# Reading a minibinder's interface with a DUF1847 protein

The starting design is a 64-residue minibinder whose two helices, joined by a loop, lie against a bacterial DUF1847 domain-containing protein.

Target sequence: MIFTKALPYNDIKRKLDKSDVITIIGCESCVRASGCGGEEKMQELALKLRKDGYNVVDGYMVPSSCTPKLLFAKLGKNINTIISLACSAGLSNIKRYYSNYKIVETTTDIGLMVTDSDQKILKVTMPYQEHKNERGNEYGLCTGEAMDSKKLLIMEAEK

Starting binder: GWRIRLRFILDVIQTDLNHIEIFLSEEGRRGLSDEEVAEIVRELLRDIRRQNRQAERVLRERNQ

This is the structural model for those sequences.
């Protein structure tokens, strides 16, 4: 799974125009597990943008935006802009399927993570080059809160 | 319950499989070297094996 962090709200807003007719397409997988996506975060973002005068008209949730066959929604009339609430893999698929839309990203990929639903924790195990300081950092699963974990996340031995 | 735990495990496995396919594609790797892609794929496979072992445990314990 890919650990993601939300871009600052003002950085997202700078990419939008008041004349844009906006839908959000959100993923229920890595971004939800990271605490920066999912339905609740989509609602929060949509309402914040509406308060700031942006025309957010629709929201679509998919179980996994990195699964191409799940990107089949016909967007509402006059929509010209998609806000992608997904990791870079999901963003790539959204750009491919909706190639004639303005597409605005909302997250940055940190790297690979492992998750444990019983302990409600995630751990960054292989950050990308620009995020090396994240290696071994732990966060609350689905909250994204930084954690000082008291339990060891057990890994598989390499054969 | 055990069904919800199993659903989460299966969703993680499927997500890791999707990412393996993407990182092995020319478009999806987005300029990563073959060595970097190989490291990512090995890490994803390791997580899939971990999740599969957790699924076996959930099934073994489901009637306790």
């Amino acid at each position: 799974m890919i650990f993601t962090k939300a871009l600052p709200y003002n950085d997202i807003k700078r990419k939008l125009d008041k004349s844009d007719v906006i839908t959000i397409i959100g993923c229920e997988s890595c971004v939800r597990a990271s605490g920066c996506g999912g339905e609740e975060k989509m609602q929060e973002l949509a309402l914040k943008l509406r308060k700031d005068g942006y025309n957010v008209v629709d929201g679509y949730m998919v179980p996994s935006s990195c699964t191409p066959k799940l990107l089949f929604a016909k967007l509402g009339k006059n929509i010209n802009t998609i806000i992608s609430l997904a990791c870079s893999a999901g963003l790539s698929n959204i750009k491919r399927y909706y190639s004639n839309y303005k597409i605005v990203e909302t997250t940055t990929d940190i790297g690979l993570m492992v998750t444990d639903s019983d302990q409600k924790i995630l751990k960054v195990t292989m950050p990308y080059q620009e995020h090396k300081n994240e290696r071994g950092n732990e966060y609350g699963l689905c909250t994204g809160e930084a954690m000082d974990s008291k339990k060891l996340l057990i890994m598989e031995a390499e054969k | 319950g055990w069904r919800i735990r199993l659903r989460f495990i299966l969703d993680v496995i499927q997500t890791d499989l999707n990412h393996i396919e993407i990182f092995l594609s020319e478009e999806g790797r987005r300029g990563l070297s073959d060595e970097e892609v190989a490291e990512i794929v090995r890490e994803l496979l390791r997580d899939i094996r971990r999740q599969n072992r957790q699924a076996e445990r959930v099934l073994r314990e489901r009637n306790q």

The first helix runs past the target's Asp118, Met1, Cys66 and Ala89. The second covers the target strands bearing Leu112, Thr115 and Met126. Nothing here is measured: every structure and effect on binding is a computed prediction.

Each variant carries one or more swaps in the parent sequence, meaning the best binder so far.

## Around the target's N-terminus and Thr115

Suppose someone changes histidine 19 to isoleucine, where the first helix rests on target Met1, Ile2 and Cys66. Is that an upgrade for binding?

Yes, a predicted upgrade, and the variant becomes the parent sequence. Ile19 keeps Met1 and Ile2 but leaves Cys66, and binder Arg53 loses its salt bridge to target Glu156. A nonpolar side chain probably suits these greasy neighbors better.

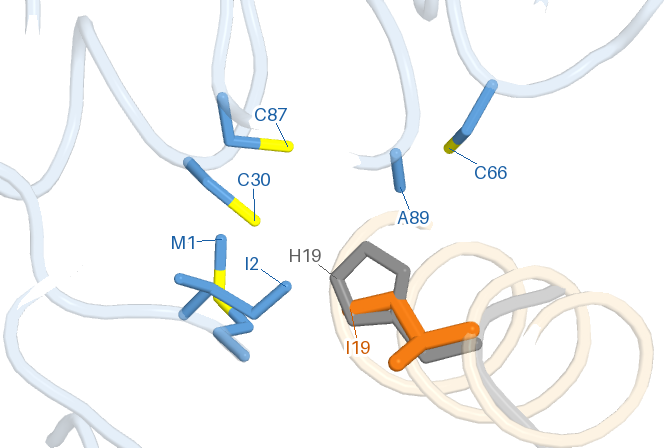
Histidine 19 to isoleucine, with the old side chain gray, the new one orange, and target residues including Met1, Ile2 and Cys66 blue. Throughout, dashed lines are the polar contacts of just the one model drawn; only those that persist from model to model count as bonds in the text.

Binder Gln51, on the second helix, hydrogen-bonds to the backbone of target Thr115. Does the glutamine 51 to histidine variant bind better or worse than the parent sequence?

Worse; predicted binding drops. His51 only grazes Thr115, suggesting that the ring cannot reproduce the flexible amide's bonding geometry.

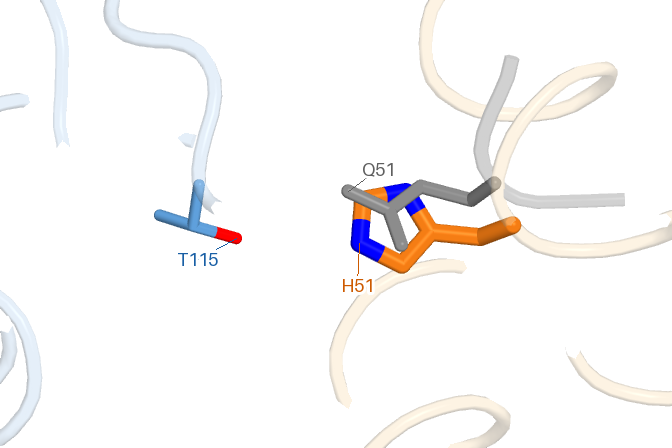
Glutamine 51 to histidine, beside target Thr115.

Binder Asp16, on the first helix, hydrogen-bonds to the backbone of target Met1. Should you expect aspartate 16 to isoleucine to boost binding?

No, expect a steep decline. The variant has no reliable placement on the target, plausibly because isoleucine's side chain cannot accept that hydrogen bond.

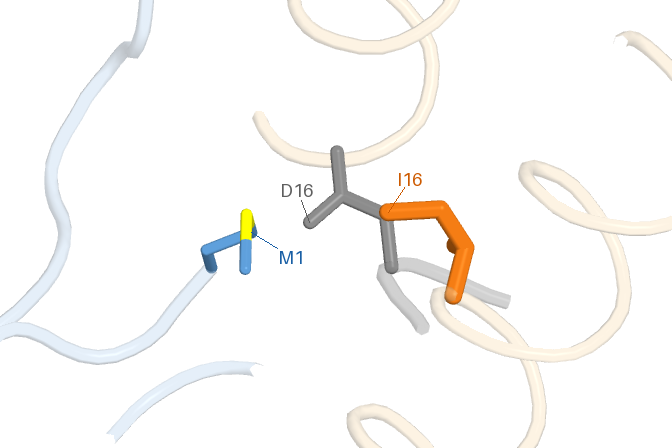
Aspartate 16 to isoleucine near target Met1, overlaid on the parent sequence's pose.

Does aspartate 16 to tyrosine, replacing the same link to target Met1, tend to improve or spoil binding?

It spoils predicted binding badly, leaving the binder's position uncertain. Tyrosine can form hydrogen bonds, but its long, neutral side chain seems a poor substitute for a compact carboxylate.

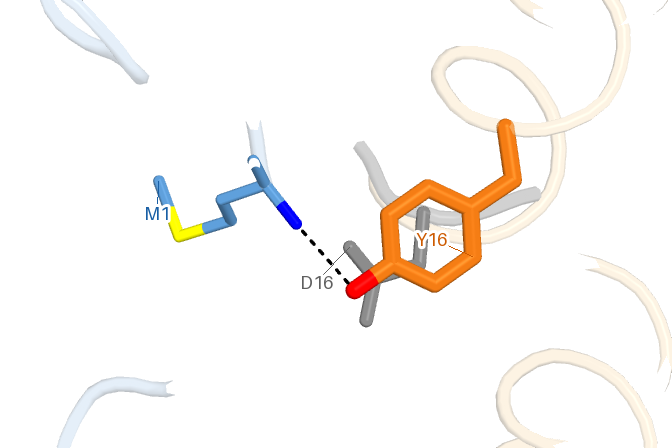
Aspartate 16 to tyrosine, beside target Met1.

Binder Arg50, on the second helix, bonds to the target's Thr115 backbone and forms a salt bridge with its Asp116. True or false: arginine 50 to histidine would favor binding?

False; it is predicted to disfavor binding. His50 lies against target Ile154 and Glu158 instead, and binder Arg57 loses its bridge to target Glu156. The new packing apparently fails to repay the lost polar links.

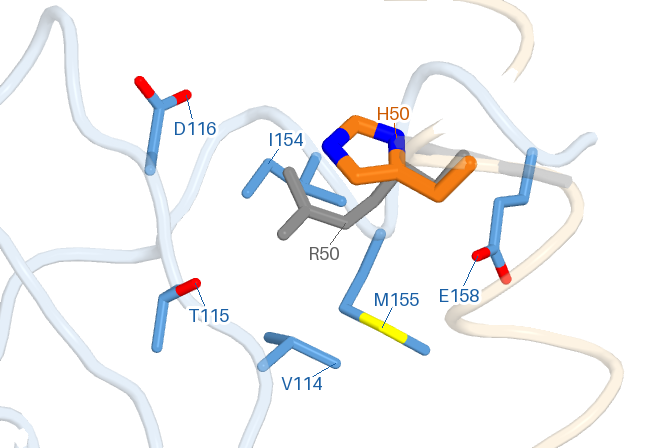
Arginine 50 to histidine, among target Thr115, Asp116, Ile154 and Glu158.

## The first helix and the loop beyond it

Suppose the swap is threonine 15 to phenylalanine, where the binder hydrogen-bonds to target Ser29. Would that be an upgrade?

No, a large predicted downgrade, with no dependable bound arrangement. Phenylalanine lacks the hydroxyl and may be too bulky beside this target loop.

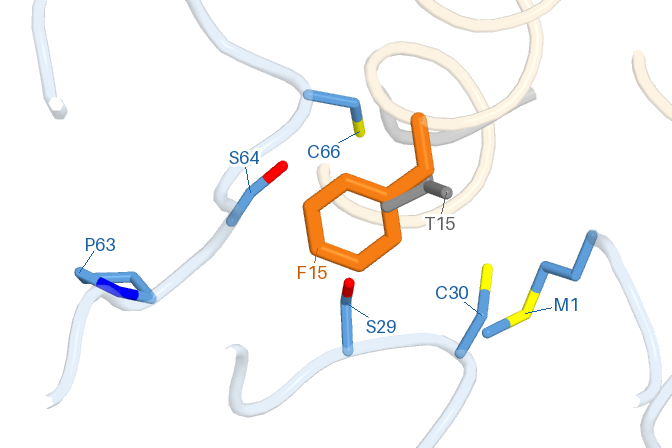
Threonine 15 to phenylalanine, near target Ser29, Cys30 and Cys66.

Binder Arg5 forms a salt bridge with target Asp118. If you order the arginine 5 to proline variant, should it bind better or worse?

Worse; modelled binding falls. Pro5 makes no lasting contact, and the bridges from binder Arg46 and Arg57 to target Glu158 and Glu156 also disappear. Besides removing a charge, proline may disturb the first helix.

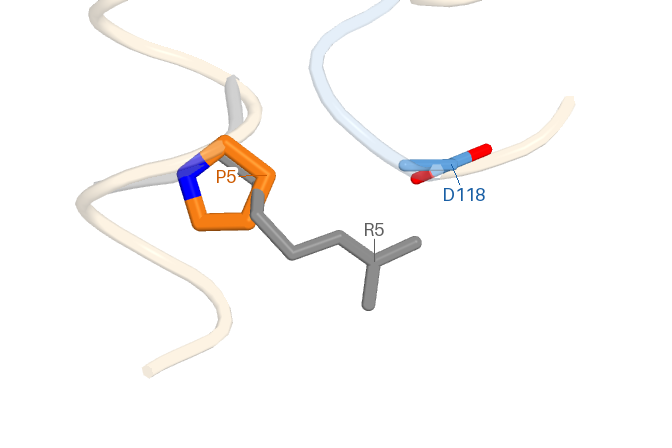
Arginine 5 to proline, beside target Asp118.

Binder Asp16 holds the target's Met1 backbone, while Glu27, in the binder's loop, brushes target Arg96. Should you expect a boost from aspartate 16 to serine together with glutamate 27 to tyrosine?

No, expect a sharp decline, with no trustworthy pose. The other swaps at position 16 make losing aspartate the likelier cause, but this variant cannot separate the two changes.

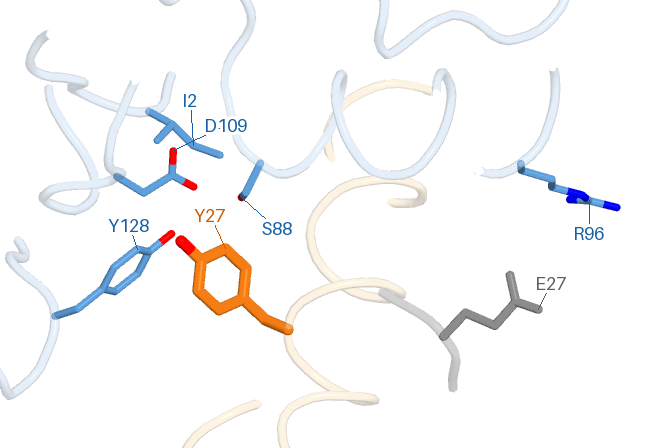
Glutamate 27 to tyrosine near target Ser88, Arg96 and Tyr128, overlaid on the parent sequence's pose.

Binder Ile22, late in the first helix, touches Ala89 on a target helix. Does isoleucine 22 to tyrosine tend to improve or spoil binding?

It greatly improves predicted binding and joins the parent sequence. Tyr22 spreads across target Ser88, Ala89 and Ser92, whose small side chains probably leave room for a broad ring. Binder Phe23 now reaches target Tyr128, and binder Glu27 hydrogen-bonds to Ser92. These gains seem to outweigh contacts lost by binder Ile40, Arg46 and Asp47.

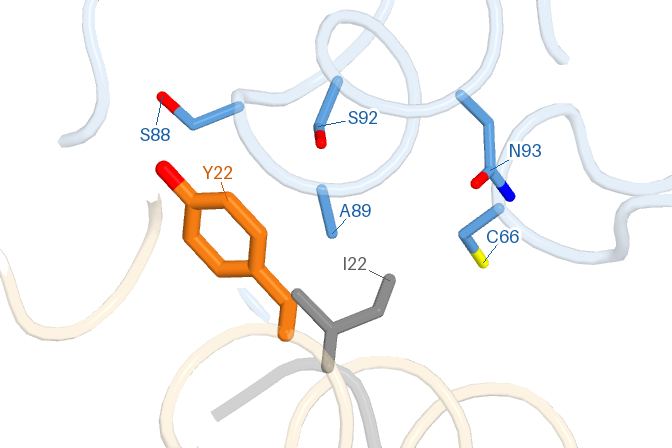
Isoleucine 22 to tyrosine, against target Ser88, Ala89 and Ser92.

## Across the target's strands

In this parent sequence, Arg50 hydrogen-bonds to the target's Thr115 backbone. True or false: arginine 50 to tyrosine would favor binding?

False; computed binding is about the same, so arginine stays. Tyr50 lies against target Val114, Ile154 and Met155 and hydrogen-bonds to target Asp116. Unlike histidine, it retains a polar link to this strand, which may explain the even trade.

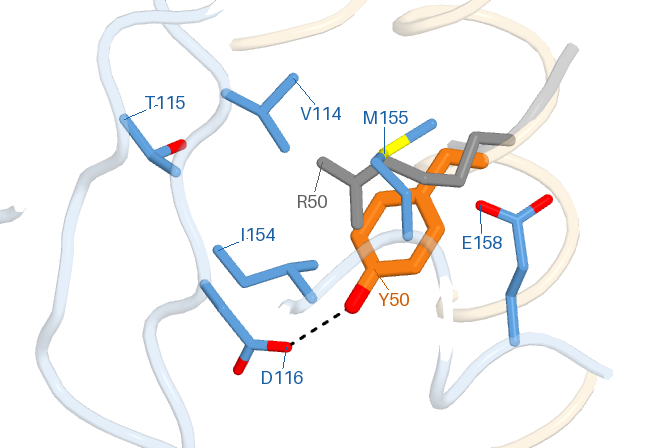
Arginine 50 to tyrosine, among target Val114, Asp116, Ile154 and Met155.

Suppose someone changes isoleucine 19 to tyrosine, where the binder nestles against target Met1 and Ile2. Is that an upgrade?

No, a severe predicted downgrade. Tyr19 keeps Ile2 but trades Met1 for target Cys87 and Ala89, and binder Tyr22 slips off target Ser92. Despite new contacts nearby, the larger ring probably shifts the helix out of its preferred seat.

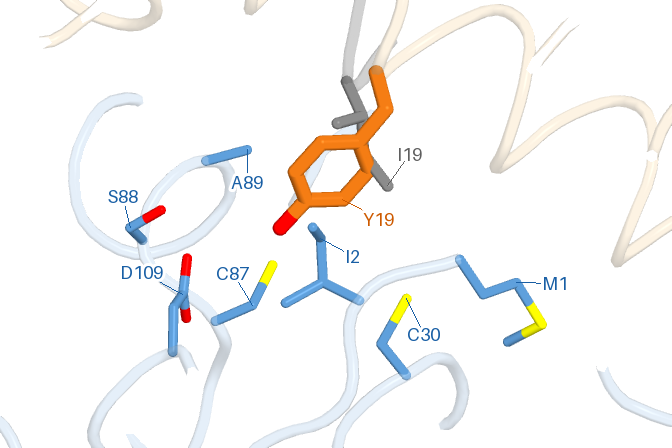
Isoleucine 19 to tyrosine, among target Met1, Ile2, Cys87 and Ala89.

Binder Glu39, early in the second helix, leans on target Met126. Does the glutamate 39 to alanine variant bind better or worse?

Neither; the prediction is about the same, and the swap is not kept. Ala39 scarcely reaches Met126, so this contact appears to contribute little.

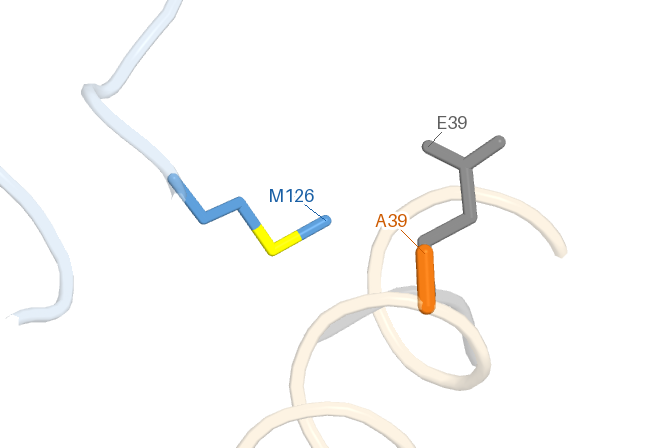
Glutamate 39 to alanine, beside target Met126.

Binder Ile40 sits against target Leu112. Should you expect isoleucine 40 to methionine to boost binding?

No, expect little change; the parent sequence stands. Met40 keeps Leu112 and adds target Met126 and Tyr128, while binder Tyr22 gains a hydrogen bond to target Ser88. The extra contacts bring no clear benefit, and they do not reveal why.

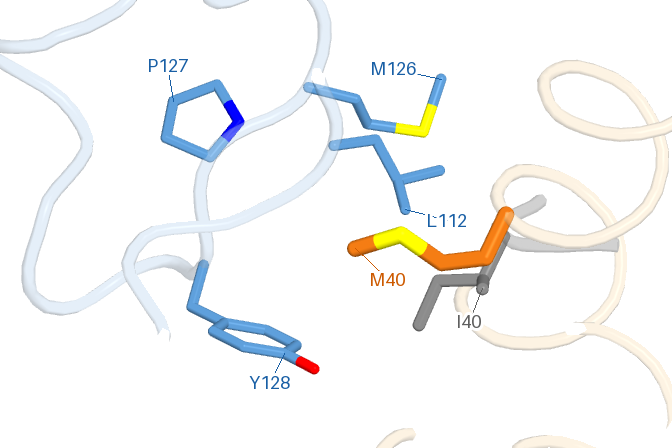
Isoleucine 40 to methionine, near target Leu112, Met126 and Tyr128.

## The flanks of the interface

Binder Phe8, on the first helix, touches target Ser117, while Leu32, in the binder's loop, has no steady partner. Does combining phenylalanine 8 to tyrosine with leucine 32 to phenylalanine improve or spoil binding?

It improves predicted binding, and both swaps enter the parent sequence. Tyr8 keeps Ser117 and adds a hydrogen bond to target Thr115, while Phe32 meets the ring of target Tyr128. Binder Arg46 also regains its bridge to target Glu158. Either swap, or both, could be responsible.

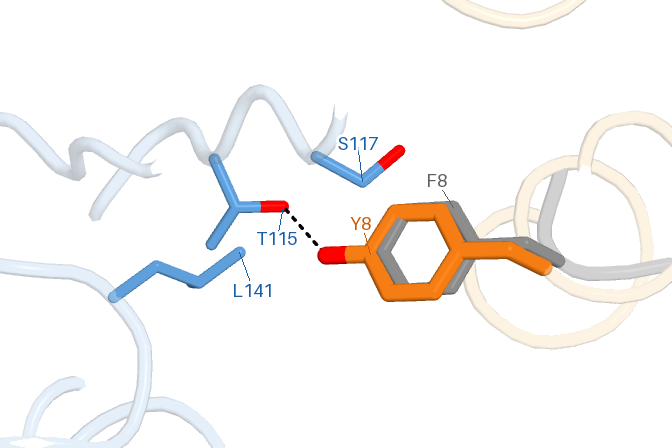
Phenylalanine 8 to tyrosine, near target Thr115, Ser117 and Leu141.

Binder Tyr22 covers target Ser88, Ala89 and Ser92. True or false: returning tyrosine 22 to isoleucine would favor binding?

False; modelled binding weakens, so tyrosine stays. Ile22 touches target Cys66 and Ala89, while binder Phe23 and Glu27 lose hold of target Tyr128 and Ser92, respectively. This suggests that the ring also helps position its neighbors.

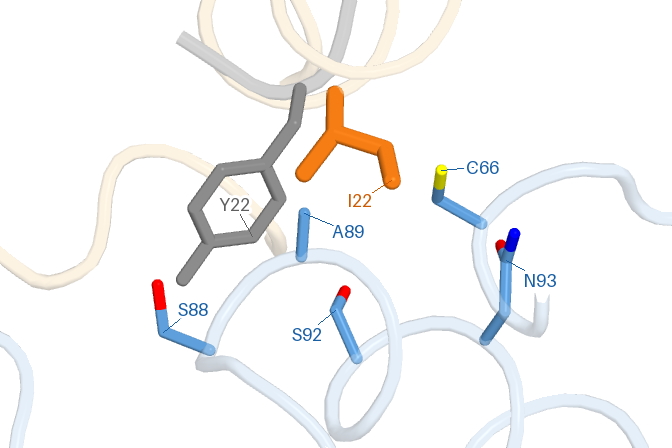
Tyrosine 22 to isoleucine, near target Cys66, Ser88, Ala89 and Ser92.

Suppose the swap is arginine 53 to leucine, where the second helix just skims target Glu156 and Glu158. Would that be an upgrade?

No, the prediction is more of a wash, and it is not kept. Leu53 finds no steady partner, and binder Arg46 and Arg57 lose their bridges to those glutamates. Such bridges may be worth little, as is common when water competes for the charges.

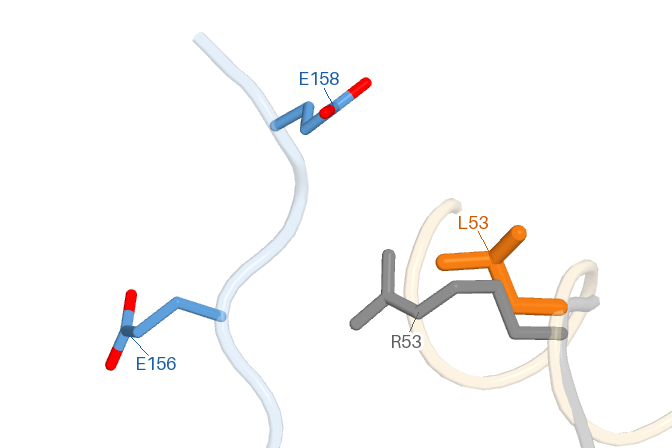
Arginine 53 to leucine, near target Glu156 and Glu158.

Binder Tyr8 hydrogen-bonds to target Thr115 and rests on target Ser117. If you order the tyrosine 8 to asparagine variant, should it bind better or worse?

Neither; predicted binding holds about level, and Tyr8 remains. Asn8 makes no persistent contact, so the ring seems dispensable. That hints, without proving it, that binder Phe32 matters more in the earlier paired swap.

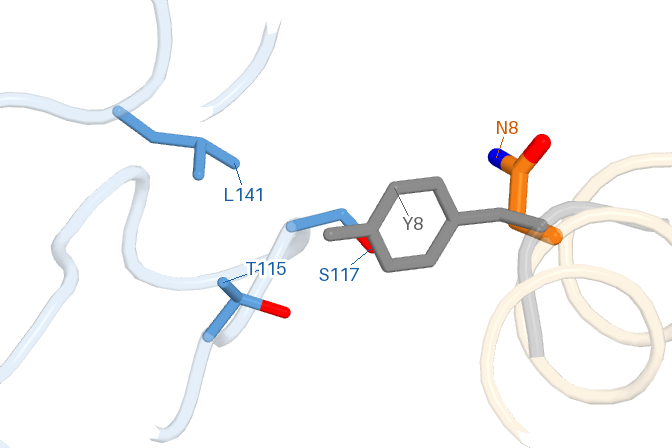
Tyrosine 8 to asparagine, near target Thr115, Ser117 and Leu141.

## The middle of the second helix

Binder Leu44 presses on target Leu112, and binder Arg46 pairs with target Glu158. Should you expect a boost from leucine 44 to histidine together with arginine 46 to serine?

No, expect a large decline. His44 still touches Leu112, but Ser46 has no stable partner, and binder Phe23 and Glu43 lose target Tyr128 and Thr125, respectively. Since the Arg46 bridge seems expendable in other variants, a polar ring in a greasy spot is the likelier problem, though neither swap is tested alone.

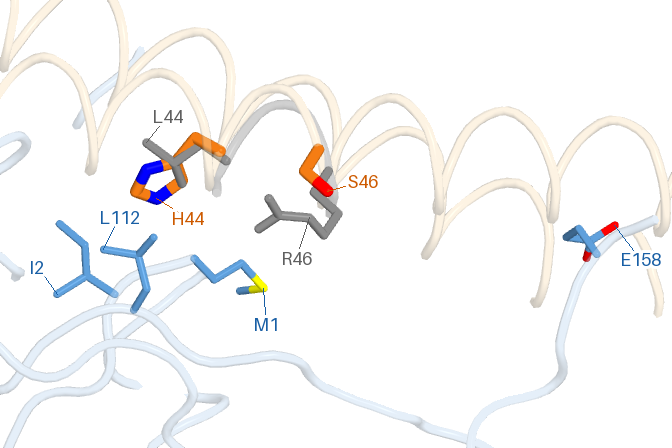
Leucine 44 to histidine and arginine 46 to serine, near target Met1, Ile2, Leu112 and Glu158.

## The whole interface

The best design carries histidine 19 to isoleucine, isoleucine 22 to tyrosine, phenylalanine 8 to tyrosine and leucine 32 to phenylalanine. It is predicted to bind far better than the starting design, with a confidently modelled interface.

Final binder: GWRIRLRYILDVIQTDLNIIEYFLSEEGRRGFSDEEVAEIVRELLRDIRRQNRQAERVLRERNQ

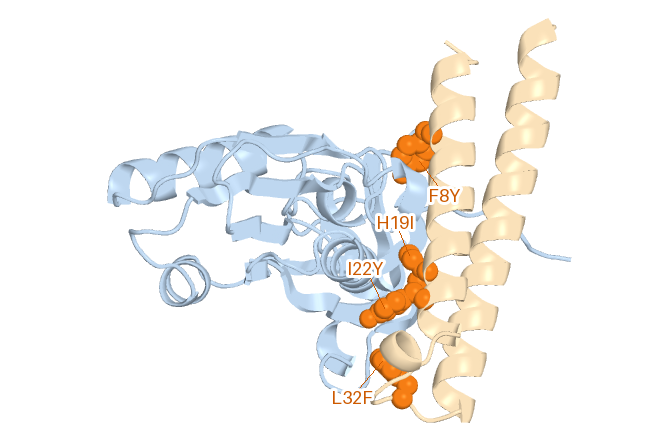
The final complex, with the target pale blue, the binder pale orange and side chains that differ from the start as orange spheres.

The predictions favor a binder with compact polar side chains at Thr15 and Asp16, bonding to target Ser29 and the target's Met1 backbone. Beside them, they favor a medium-sized nonpolar residue at 19 and a tyrosine at 22 lying across the target's helix. An aromatic residue at 32 may add grip on target Tyr128.

They also favor keeping the binder's Arg5 opposite target Asp118, its Gln51 on the target's Thr115 backbone, a long hydrogen-bonding side chain at 50, and probably a nonpolar one at 44. Binder positions 8, 39, 40 and 53 tolerate the swaps tried. The changes to avoid, by these predictions, are replacing Asp16, putting large aromatic rings at 15 or 19, and introducing proline at 5 or histidine at 50 or 51.